A nanobody against a bacterial ATP-binding protein

The nanobody covers a largely helical surface of a bacterial ATP-binding protein, where aromatic and aliphatic side chains lie among charged ones. All structures and outcomes here come from computer prediction, with nothing measured in a lab.

Target sequence: MLVSKPMPVITLNRPTIIYLYGLPGSGKSFLARSLVEVISAAHVSADRLRGELFARPRYDTQEEAIINHLMSYIAGEFLRTGVSVVFDTNAARFSQRRQIRDLARKHKADHLLVWLQIDHETAYGRTQQRDRRTTDEKFAQVMTKNIFDNKVVGMQNPKEESYVVVSGKHSFTSQKSALLNKLYQMGLVGSGTVQTNITKPGLVNLVPNPSAGRVDMSRRGITIE

Starting nanobody: QVQLVESGGGLVQAGGSLRLSCAASGSIVRFNSVGWYRQAPGKERELVAAIFPPTLTFYADSVKGRFTISRDNAKNTVYLQMNSLKPEDTAVYYCNFLQFKFIDGGLLSSNYWGKGTPVTVSS

The predicted pose of the binder on its target:
């Protein structure tokens, strides 16, 4: 292509924590990595933190408690300073999702739960095909069938909770459209931002209008004393 | 860069006490986790105690109730008070600082280790 026009980075109107729910192998981390290329947000990853803390992770309850504690603290510090967060771990239980909503409330931030839906067989198959050389997936737990099934048993599907559904089988382009539409409905992507569809009432107008592109130049390095 | 200097190790009889210190110097950022690891001969390095921000303390089961981690943020120093020492506590003890620096669009982490201080607990 002789000319390439980069897509703008969208700054949300208010700090927001976007948190994820789905089977192991549903594409949560891929969605997280892809989403921070579109919206101005920090990618807070459980697998990356695990790699920083443990040379040989055990993946036991004690290690998971430490990881969850640090993820929440790091996310809270971003939200406190006005930076949106993609919270890249499986918010598998009602209590975890409530804690994330409480964290958002504490910092006067919005929250959005994203449910990545995919069939069990495809999800399990993807856990067996992970490329551990080039991504944070080298810190992901190696998944036997028993480990996969035990994690699934421990999941609690959202009930009486707000969420947006995306297919774990779809391309990011489709997932992005659904996510940006939801963010627009929440008032987080608004007037003066990129719009893509003007033909249907109530739909979020997104790309191709690049005039709303933003570079988040207001974010600062944060040192906690 | 950050330099870590451990002190306070040595030889002690079982039932005795030692206090390890780790002084950090250099480009210290406030958002950090501090910890003590140990490595006995023929074993892998294990986490003994840590302070995760803001105030979460962690102790390995083998030392809970006997060891106390503390820090002095003004001096950038972390301590490990080791009481009721046992021969199985014999190891090289390493200080660890894990620092987090917020930047545009991300978080940088830096992991620093001391050279270690030997502790020998004789029966």
């Amino acid at each position: 292509m002789l000319v390439s026009k980069p897509m703008p980075v969208i700054t949300l109107n208010r700090p927001t924590i976007i948190y994820l729910y789905g089977l192991p192998g549903s594409g949560k981390s891929f969605l997280a990595r892809s989403l921070v290329e579109v919206i101005s947000a920090a990618h807070v990853s459980a697998d990356r933190l695990r790699g920083e803390l443990f040379a040989r992770p055990r993946y036991d309850t004690q290690e998971e408690a430490i990881i969850n504690h640090l993820m929440s603290y790091i996310a809270g510090e971003f939200l406190r300073t006005g930076v949106s967060v993609v919270f890249d771990t499986n918010a598998a239980r009602f209590s975890q999702r409530r804690q994330i909503r409480d964290l958002a409330r504490k910092h006067k931030a919005d929250h959005l739960l994203v449910w990545l839906q995919i069939d069990h067989e495809t999800a399990y198959g993807r856990t067996q095909q992970r490329d551990r050389r080039t991504t944070d997936e080298k810190f992901a737990q190696v998944m036997t069938k028993n480990i996969f099934d035990n994690k699934v048993v421990g999941m609690q599907n959202p009930k009486e909770e707000s969420y947006v559904v995306v297919s774990g089988k779809h391309s990011f382009t489709s997932q992005k459209s659904a996510l940006l539409n939801k963010l627009y409905q929440m008032g987080l992507v608004g007037s003066g931002t990129v719009q893509t569809n003007i033909t249907k009432p109530g739909l979020v107008n997104l790309v191709p209008n690049p005039s709303a592109g933003r570079v988040d130049m207001s974010r600062r390095g944060i040192t906690i004393e | 860069q950050v330099q870590l200097v451990e002190s306070g190790g040595g030889l002690v009889q079982a039932g005795g006490s030692l206090r390890l210190s780790c002084a950090a110097s250099g480009s210290i950022v406030r958002f950090n986790s501090v910890g003590w690891y140990r490595q006995a001969p023929g074993k892998e390095r294990e986490l003994v105690a840590a302070i995760f921000p803001p105030t979460l303390t962690f102790y390995a089961d083998s030392v809970k109730g006997r060891f106390t981690i503390s820090r002095d943020n003004a001096k950038n120093t972390v301590y490990l008070q080791m009481n009721s020492l046992k021969p199985e506590d014999t190891a090289v003890y390493y200080c660890n600082f894990l620092q987090f620096k917020f930047i545009d669009g991300g978080l940088l982490s830096s992991n620093y280790w001391g050279k270690g201080t030997p502790v020998t607990v004789s029966s």

Residues are numbered sequentially along each chain, without an antibody numbering scheme. Each mutant alters the nanobody, and is built from and compared with the best design so far.

L56F/G106T changes CDR2's Leu56, which rests on the target's His69, and CDR3's Gly106, which grazes its Phe78 and Arg219. The predicted effect on affinity is detrimental. Phe56 adds target Ile66, but Thr106 finds no stable partner and the nanobody shifts. Its Phe100 gains target Leu49, while Phe102 leaves target Glu77 and Ile222, and Leu107 leaves target Ile74. The lost CDR3 packing may outweigh the gains.

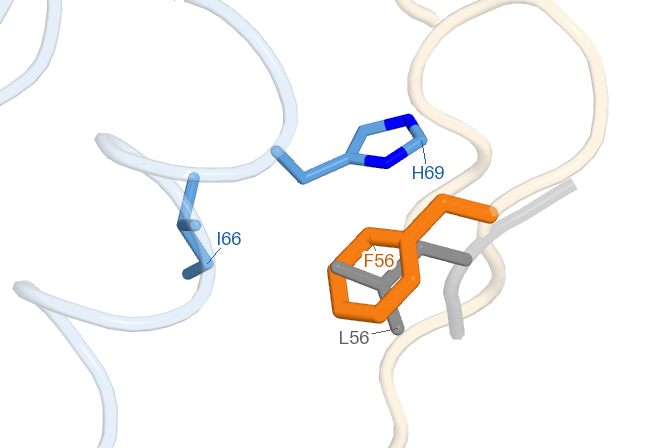
L56F near target Ile66 and His69, with the old side chain gray, the new one orange and target residues blue. In every panel, a dashed line is a polar contact in that particular model; only those that persist from model to model count as bonds in the text.

L56V/F58Y changes two CDR2 residues: Leu56, on target His69, and Phe58, on target Gln62 and Ile66. Put simply, this binder is predicted to stick less tightly. Both positions keep their partners in a shifted pose, and the Tyr58 hydroxyl can account for a new hydrogen bond to target Arg58. The contacts do not explain the decline.

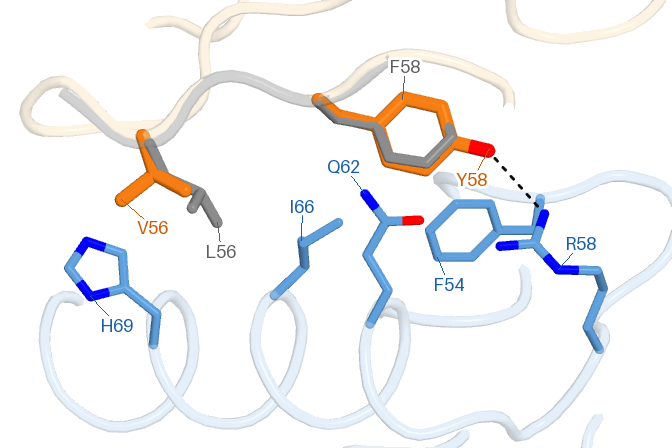
L56V/F58Y near target Gln62, Ile66, His69 and Arg58, with the old binder laid onto the new pose.

R30N/F100P/F102R spans CDR1 and CDR3. Arg30 hydrogen-bonds to the backbone of target Glu225, Phe100 grazes target Ile74, and Phe102 lies against target Ile74, Glu77, Phe78, Ile222 and Ile224. The mutations are expected to weaken binding. Pro100 reaches Ile74, but Asn30 holds nothing steadily and Arg102 only skims the target's Ser40, Phe78 and Val83. A charged side chain probably suits this mostly nonpolar patch poorly, though its effect is not isolated.

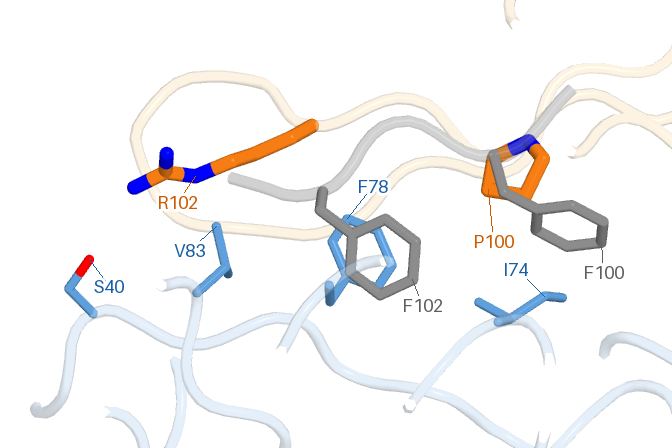
F100P/F102R near target Ser40, Ile74, Phe78 and Val83, with the old binder laid onto the new pose.

F100G/G105V alters CDR3, where Phe100 brushes target Ile74 and Gly105 brushes target Ala41 and Arg219. Relative to the best design so far, the predicted interaction is much weaker. The model cannot place the nanobody reliably, so there are no new contacts to read. Swapping a ring for glycine could loosen the loop, but that is a guess.

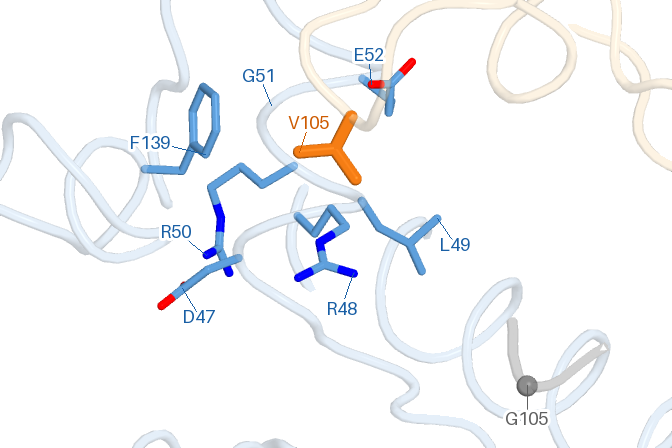
G105V with the mutant laid onto the earlier pose, near target Asp47 to Glu52 and Phe139.

G105V/G106E replaces neighboring CDR3 glycines that lightly touch the target, Gly105 at Ala41 and Arg219, and Gly106 at Phe78 and Arg219. Against the target, this makes for a better binder in the prediction, and both mutations are carried forward. Val105 settles on target Ala41, Ala42 and Val83, while Glu106 only grazes target Phe78. As the pose shifts, the nanobody's Phe100 gains target Tyr73 and Ile74, although CDR1 loses some packing. A small branched hydrocarbon plausibly suits the alanine and valine patch. This also suggests that losing Phe100 was the previous mutant's problem.

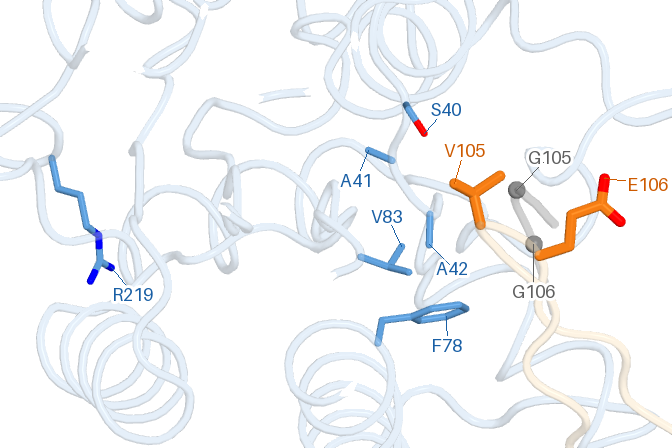
G105V/G106E near target Ser40, Ala41, Ala42, Phe78, Val83 and Arg219.

F52I/Y59W/F102W changes CDR2's Phe52, on target Ile66 and Leu70, and Tyr59, just touching target Gln62, along with CDR3's Phe102, on target Ile74, Glu77 and Phe78. With the best design so far as the baseline, predicted affinity falls sharply. Ile52 keeps its partners and the Trp59 backbone bonds to Gln62, but Trp102 lacks the Ile74 contact. The nanobody's Pro53 also loses its backbone hydrogen bond to target His69, and Phe100 leaves target Tyr73. The altered side-chain sizes may unseat both loops.

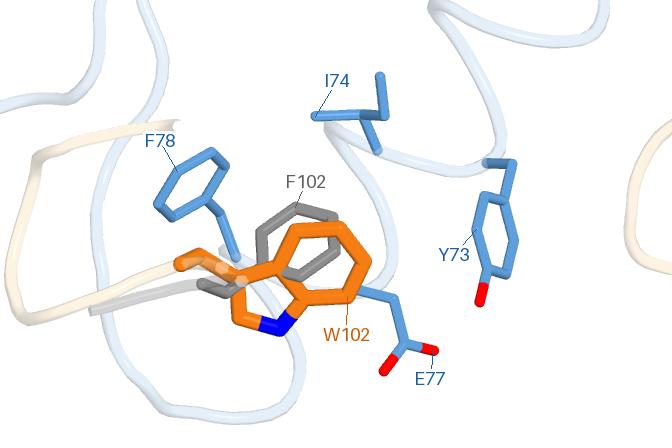
F102W near target Tyr73, Ile74, Glu77 and Phe78, with the old binder laid onto the new pose.

N32F/L56F/N111H involves every CDR. Asn32 hydrogen-bonds to target Tyr73, Leu56 rests on target His69, and Asn111 is in slight contact with target Glu52. The computed effect on affinity is strongly detrimental. No dependable pose emerges. Phenylalanine cannot make the side-chain hydrogen bonds of asparagine, and the larger rings may crowd the interface, but the causes cannot be separated.

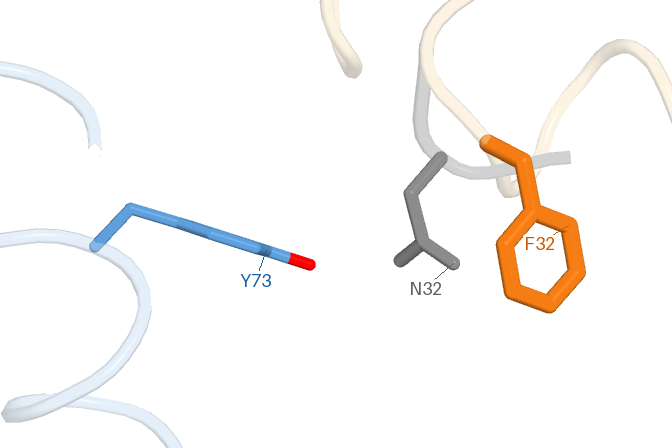
N32F near target Tyr73, with the mutant laid onto the earlier pose.

F52Q/P53M/D104P changes CDR2's Phe52, on target Ile66 and Leu70, and Pro53, which lies on target Leu70 and Tyr73 and bonds through its backbone to His69. In CDR3, Asp104 skims target Phe78 and Val83. Put simply, this binder is expected to stick far less tightly. Its placement is again uncertain. A polar glutamine is probably a poor match for a hydrophobic helix face, and removing or adding proline could reshape either loop.

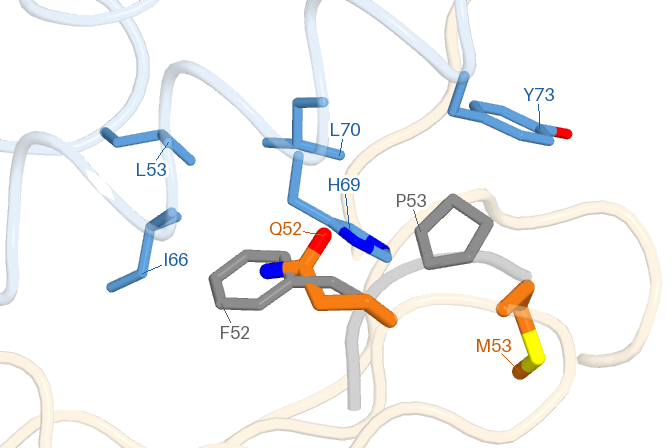
F52Q/P53M near target Leu53, Ile66, His69, Leu70 and Tyr73, with the mutant laid onto the earlier pose.

F58Y/F102L changes Phe58, on target Gln62 and Ile66, and Phe102, on target Ile74, Glu77 and Phe78. What this does to predicted binding is weaken it. Tyr58 keeps the same partners, while Leu102 trades Ile74 for target Ile222 and Ile224, with a backbone hydrogen bond to Ile222. The pose moves, and the nanobody's Phe100 exchanges target Tyr73 for Leu49. These mixed changes leave the cause unclear.

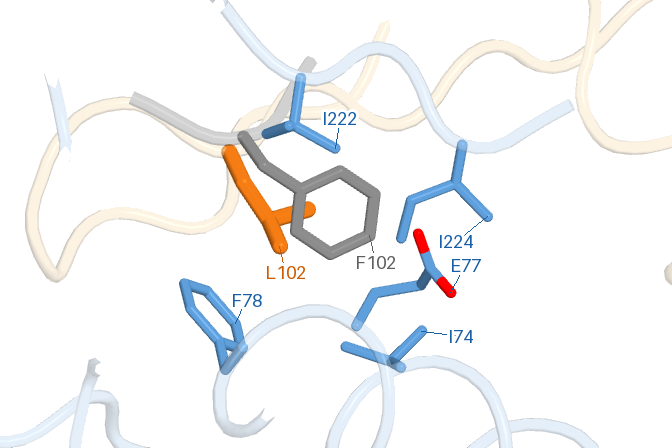
F102L near target Ile74, Glu77, Phe78, Ile222 and Ile224, with the old binder laid onto the new pose.

N32T/F58L/D104E replaces Asn32, hydrogen-bonded to target Tyr73, Phe58, on target Gln62 and Ile66, and Asp104, at the fringe of target Phe78 and Val83. Compared with the best design so far, the modelled interaction is far weaker. Thr32 has no lasting contact, Leu58 reaches only Ile66, and Glu104 stays peripheral. The shorter reach at 32 and 58 may be responsible, despite some new packing elsewhere.

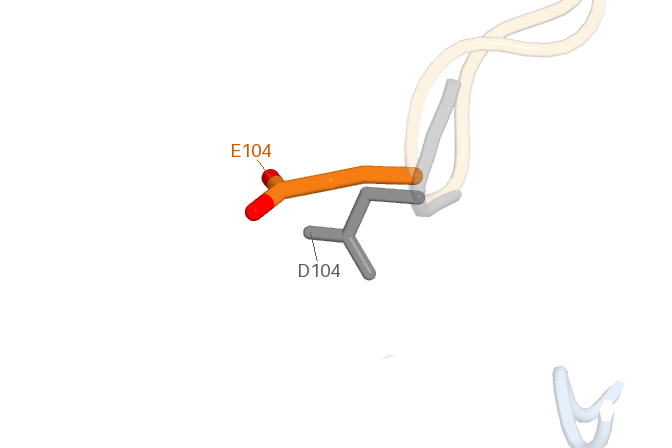
D104E, with no target residue close enough to be drawn.

P54E/F58Y alters CDR2, where Pro54 sits on target Tyr73 and Phe58 on target Gln62 and Ile66. Against the target, the prediction is a much worse binder. The model settles on no trustworthy pose. Proline stacks well on aromatic rings and stiffens a loop, and glutamate likely gives up both advantages. Still, every mutant containing Tyr58 has also fared worse, so the blame may be shared.

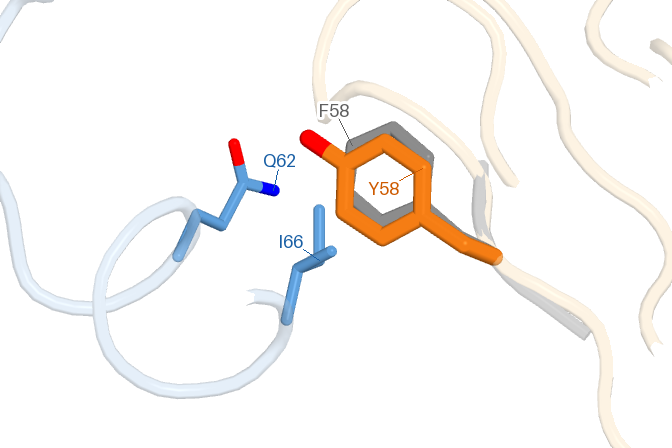
F58Y near target Gln62 and Ile66, with the mutant laid onto the earlier pose.

I103E/D104G changes CDR3's Ile103, which has no consistent target contact, and Asp104, which grazes target Phe78 and Val83. Taking the best design so far as the baseline, the pair raises predicted affinity and is kept. The contacts are essentially unchanged and do not explain the gain. Glutamate may suit an exposed position better than isoleucine, and glycine may ease the loop's turn while removing a charge from beside a nonpolar patch.

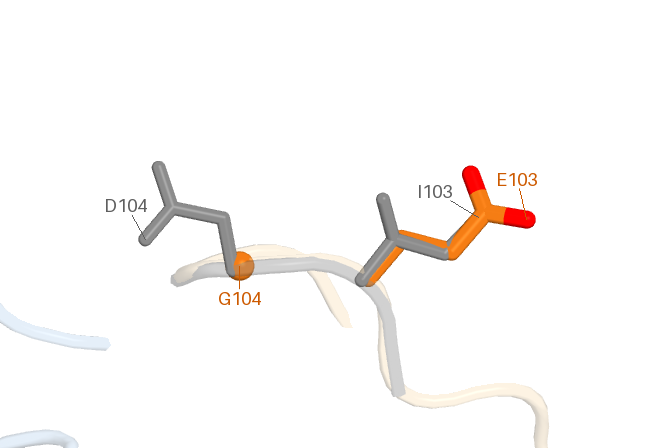
I103E/D104G, with no target residue close enough to be drawn.

F31I/F102L/S109I changes CDR1's Phe31, now without a stable partner, and CDR3's Phe102, on target Ile74, Glu77 and Phe78, and Ser109, hydrogen-bonded to target Glu52. The expected effect on affinity is beneficial, and all three mutations are carried forward. Ile31 lies against target Tyr73 and Glu77, Leu102 keeps Glu77 and Phe78, and Ile109 rests on target Arg48 and Glu52. The nanobody's Arg30 gains a salt bridge to Glu77, though it also nears the like-charged target Arg80. The isoleucines probably help by covering nonpolar surface, including the hydrocarbon stems of charged side chains. Leu102, seen earlier in a losing mutant, may simply be tolerated.

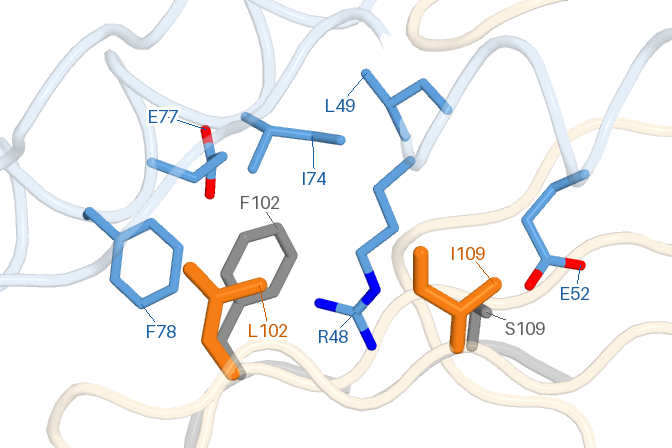
F102L/S109I near target Arg48, Leu49, Glu52, Ile74, Glu77 and Phe78.

G104I/N111F changes CDR3's Gly104, just touching target Phe78 and Val83, and Asn111, which now hydrogen-bonds to both the backbone and side chain of target Glu52. Put simply, this binder is predicted to stick much less tightly. Ile104 adds no real packing, and Phe111 only brushes Glu52. The nanobody's Leu98 also loses Glu52, and Phe100 loses target Leu49. Removing the amide's hydrogen bonds is a likely cause, though isoleucine may also strain the loop.

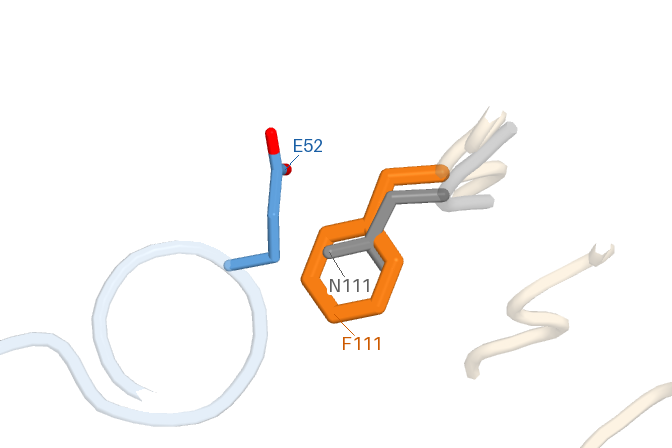
N111F near target Glu52.

The overall best design carries F31I/F102L/I103E/D104G/G105V/G106E/S109I. It is predicted to bind far better than the start, with a confidently modelled interface.

Final nanobody: QVQLVESGGGLVQAGGSLRLSCAASGSIVRINSVGWYRQAPGKERELVAAIFPPTLTFYADSVKGRFTISRDNAKNTVYLQMNSLKPEDTAVYYCNFLQFKLEGVELLISNYWGKGTPVTVSS

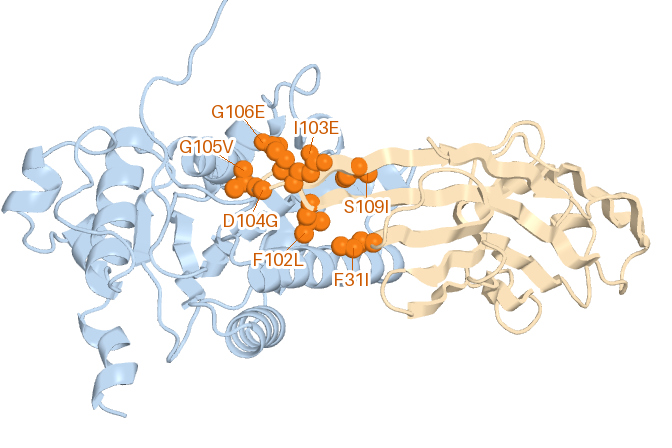
The final complex, with the target pale blue, the binder pale orange and side chains that differ from the start as orange spheres.

The predictions favor broad hydrophobic cover of the target's helices, though no mutation was tested alone. In CDR2, that means Phe52 on target Leu53, Ile66 and Leu70, prolines at 53 and 54 against target Tyr73, Leu56 on target His69, and Phe58 on target Gln62 and Ile66. In CDR3, it means a ring at 100 over target Leu49, Leu70 and Ile74, leucine or phenylalanine at 102 beside target Phe78, and Leu107 on target Ile74 and Phe78. Branched aliphatic residues fit at nanobody positions 31, 105 and 109.

The favored polar contacts join the nanobody's Asn111 to target Glu52, its Pro53 backbone to target His69, its Arg30 to target Glu77, and its framework Glu44 to target Arg56. Glycine appears to suit position 104. The predictions argue against combinations that disturb CDR2, remove Phe100, put arginine or tryptophan at 102, or replace the asparagines at 32 and 111.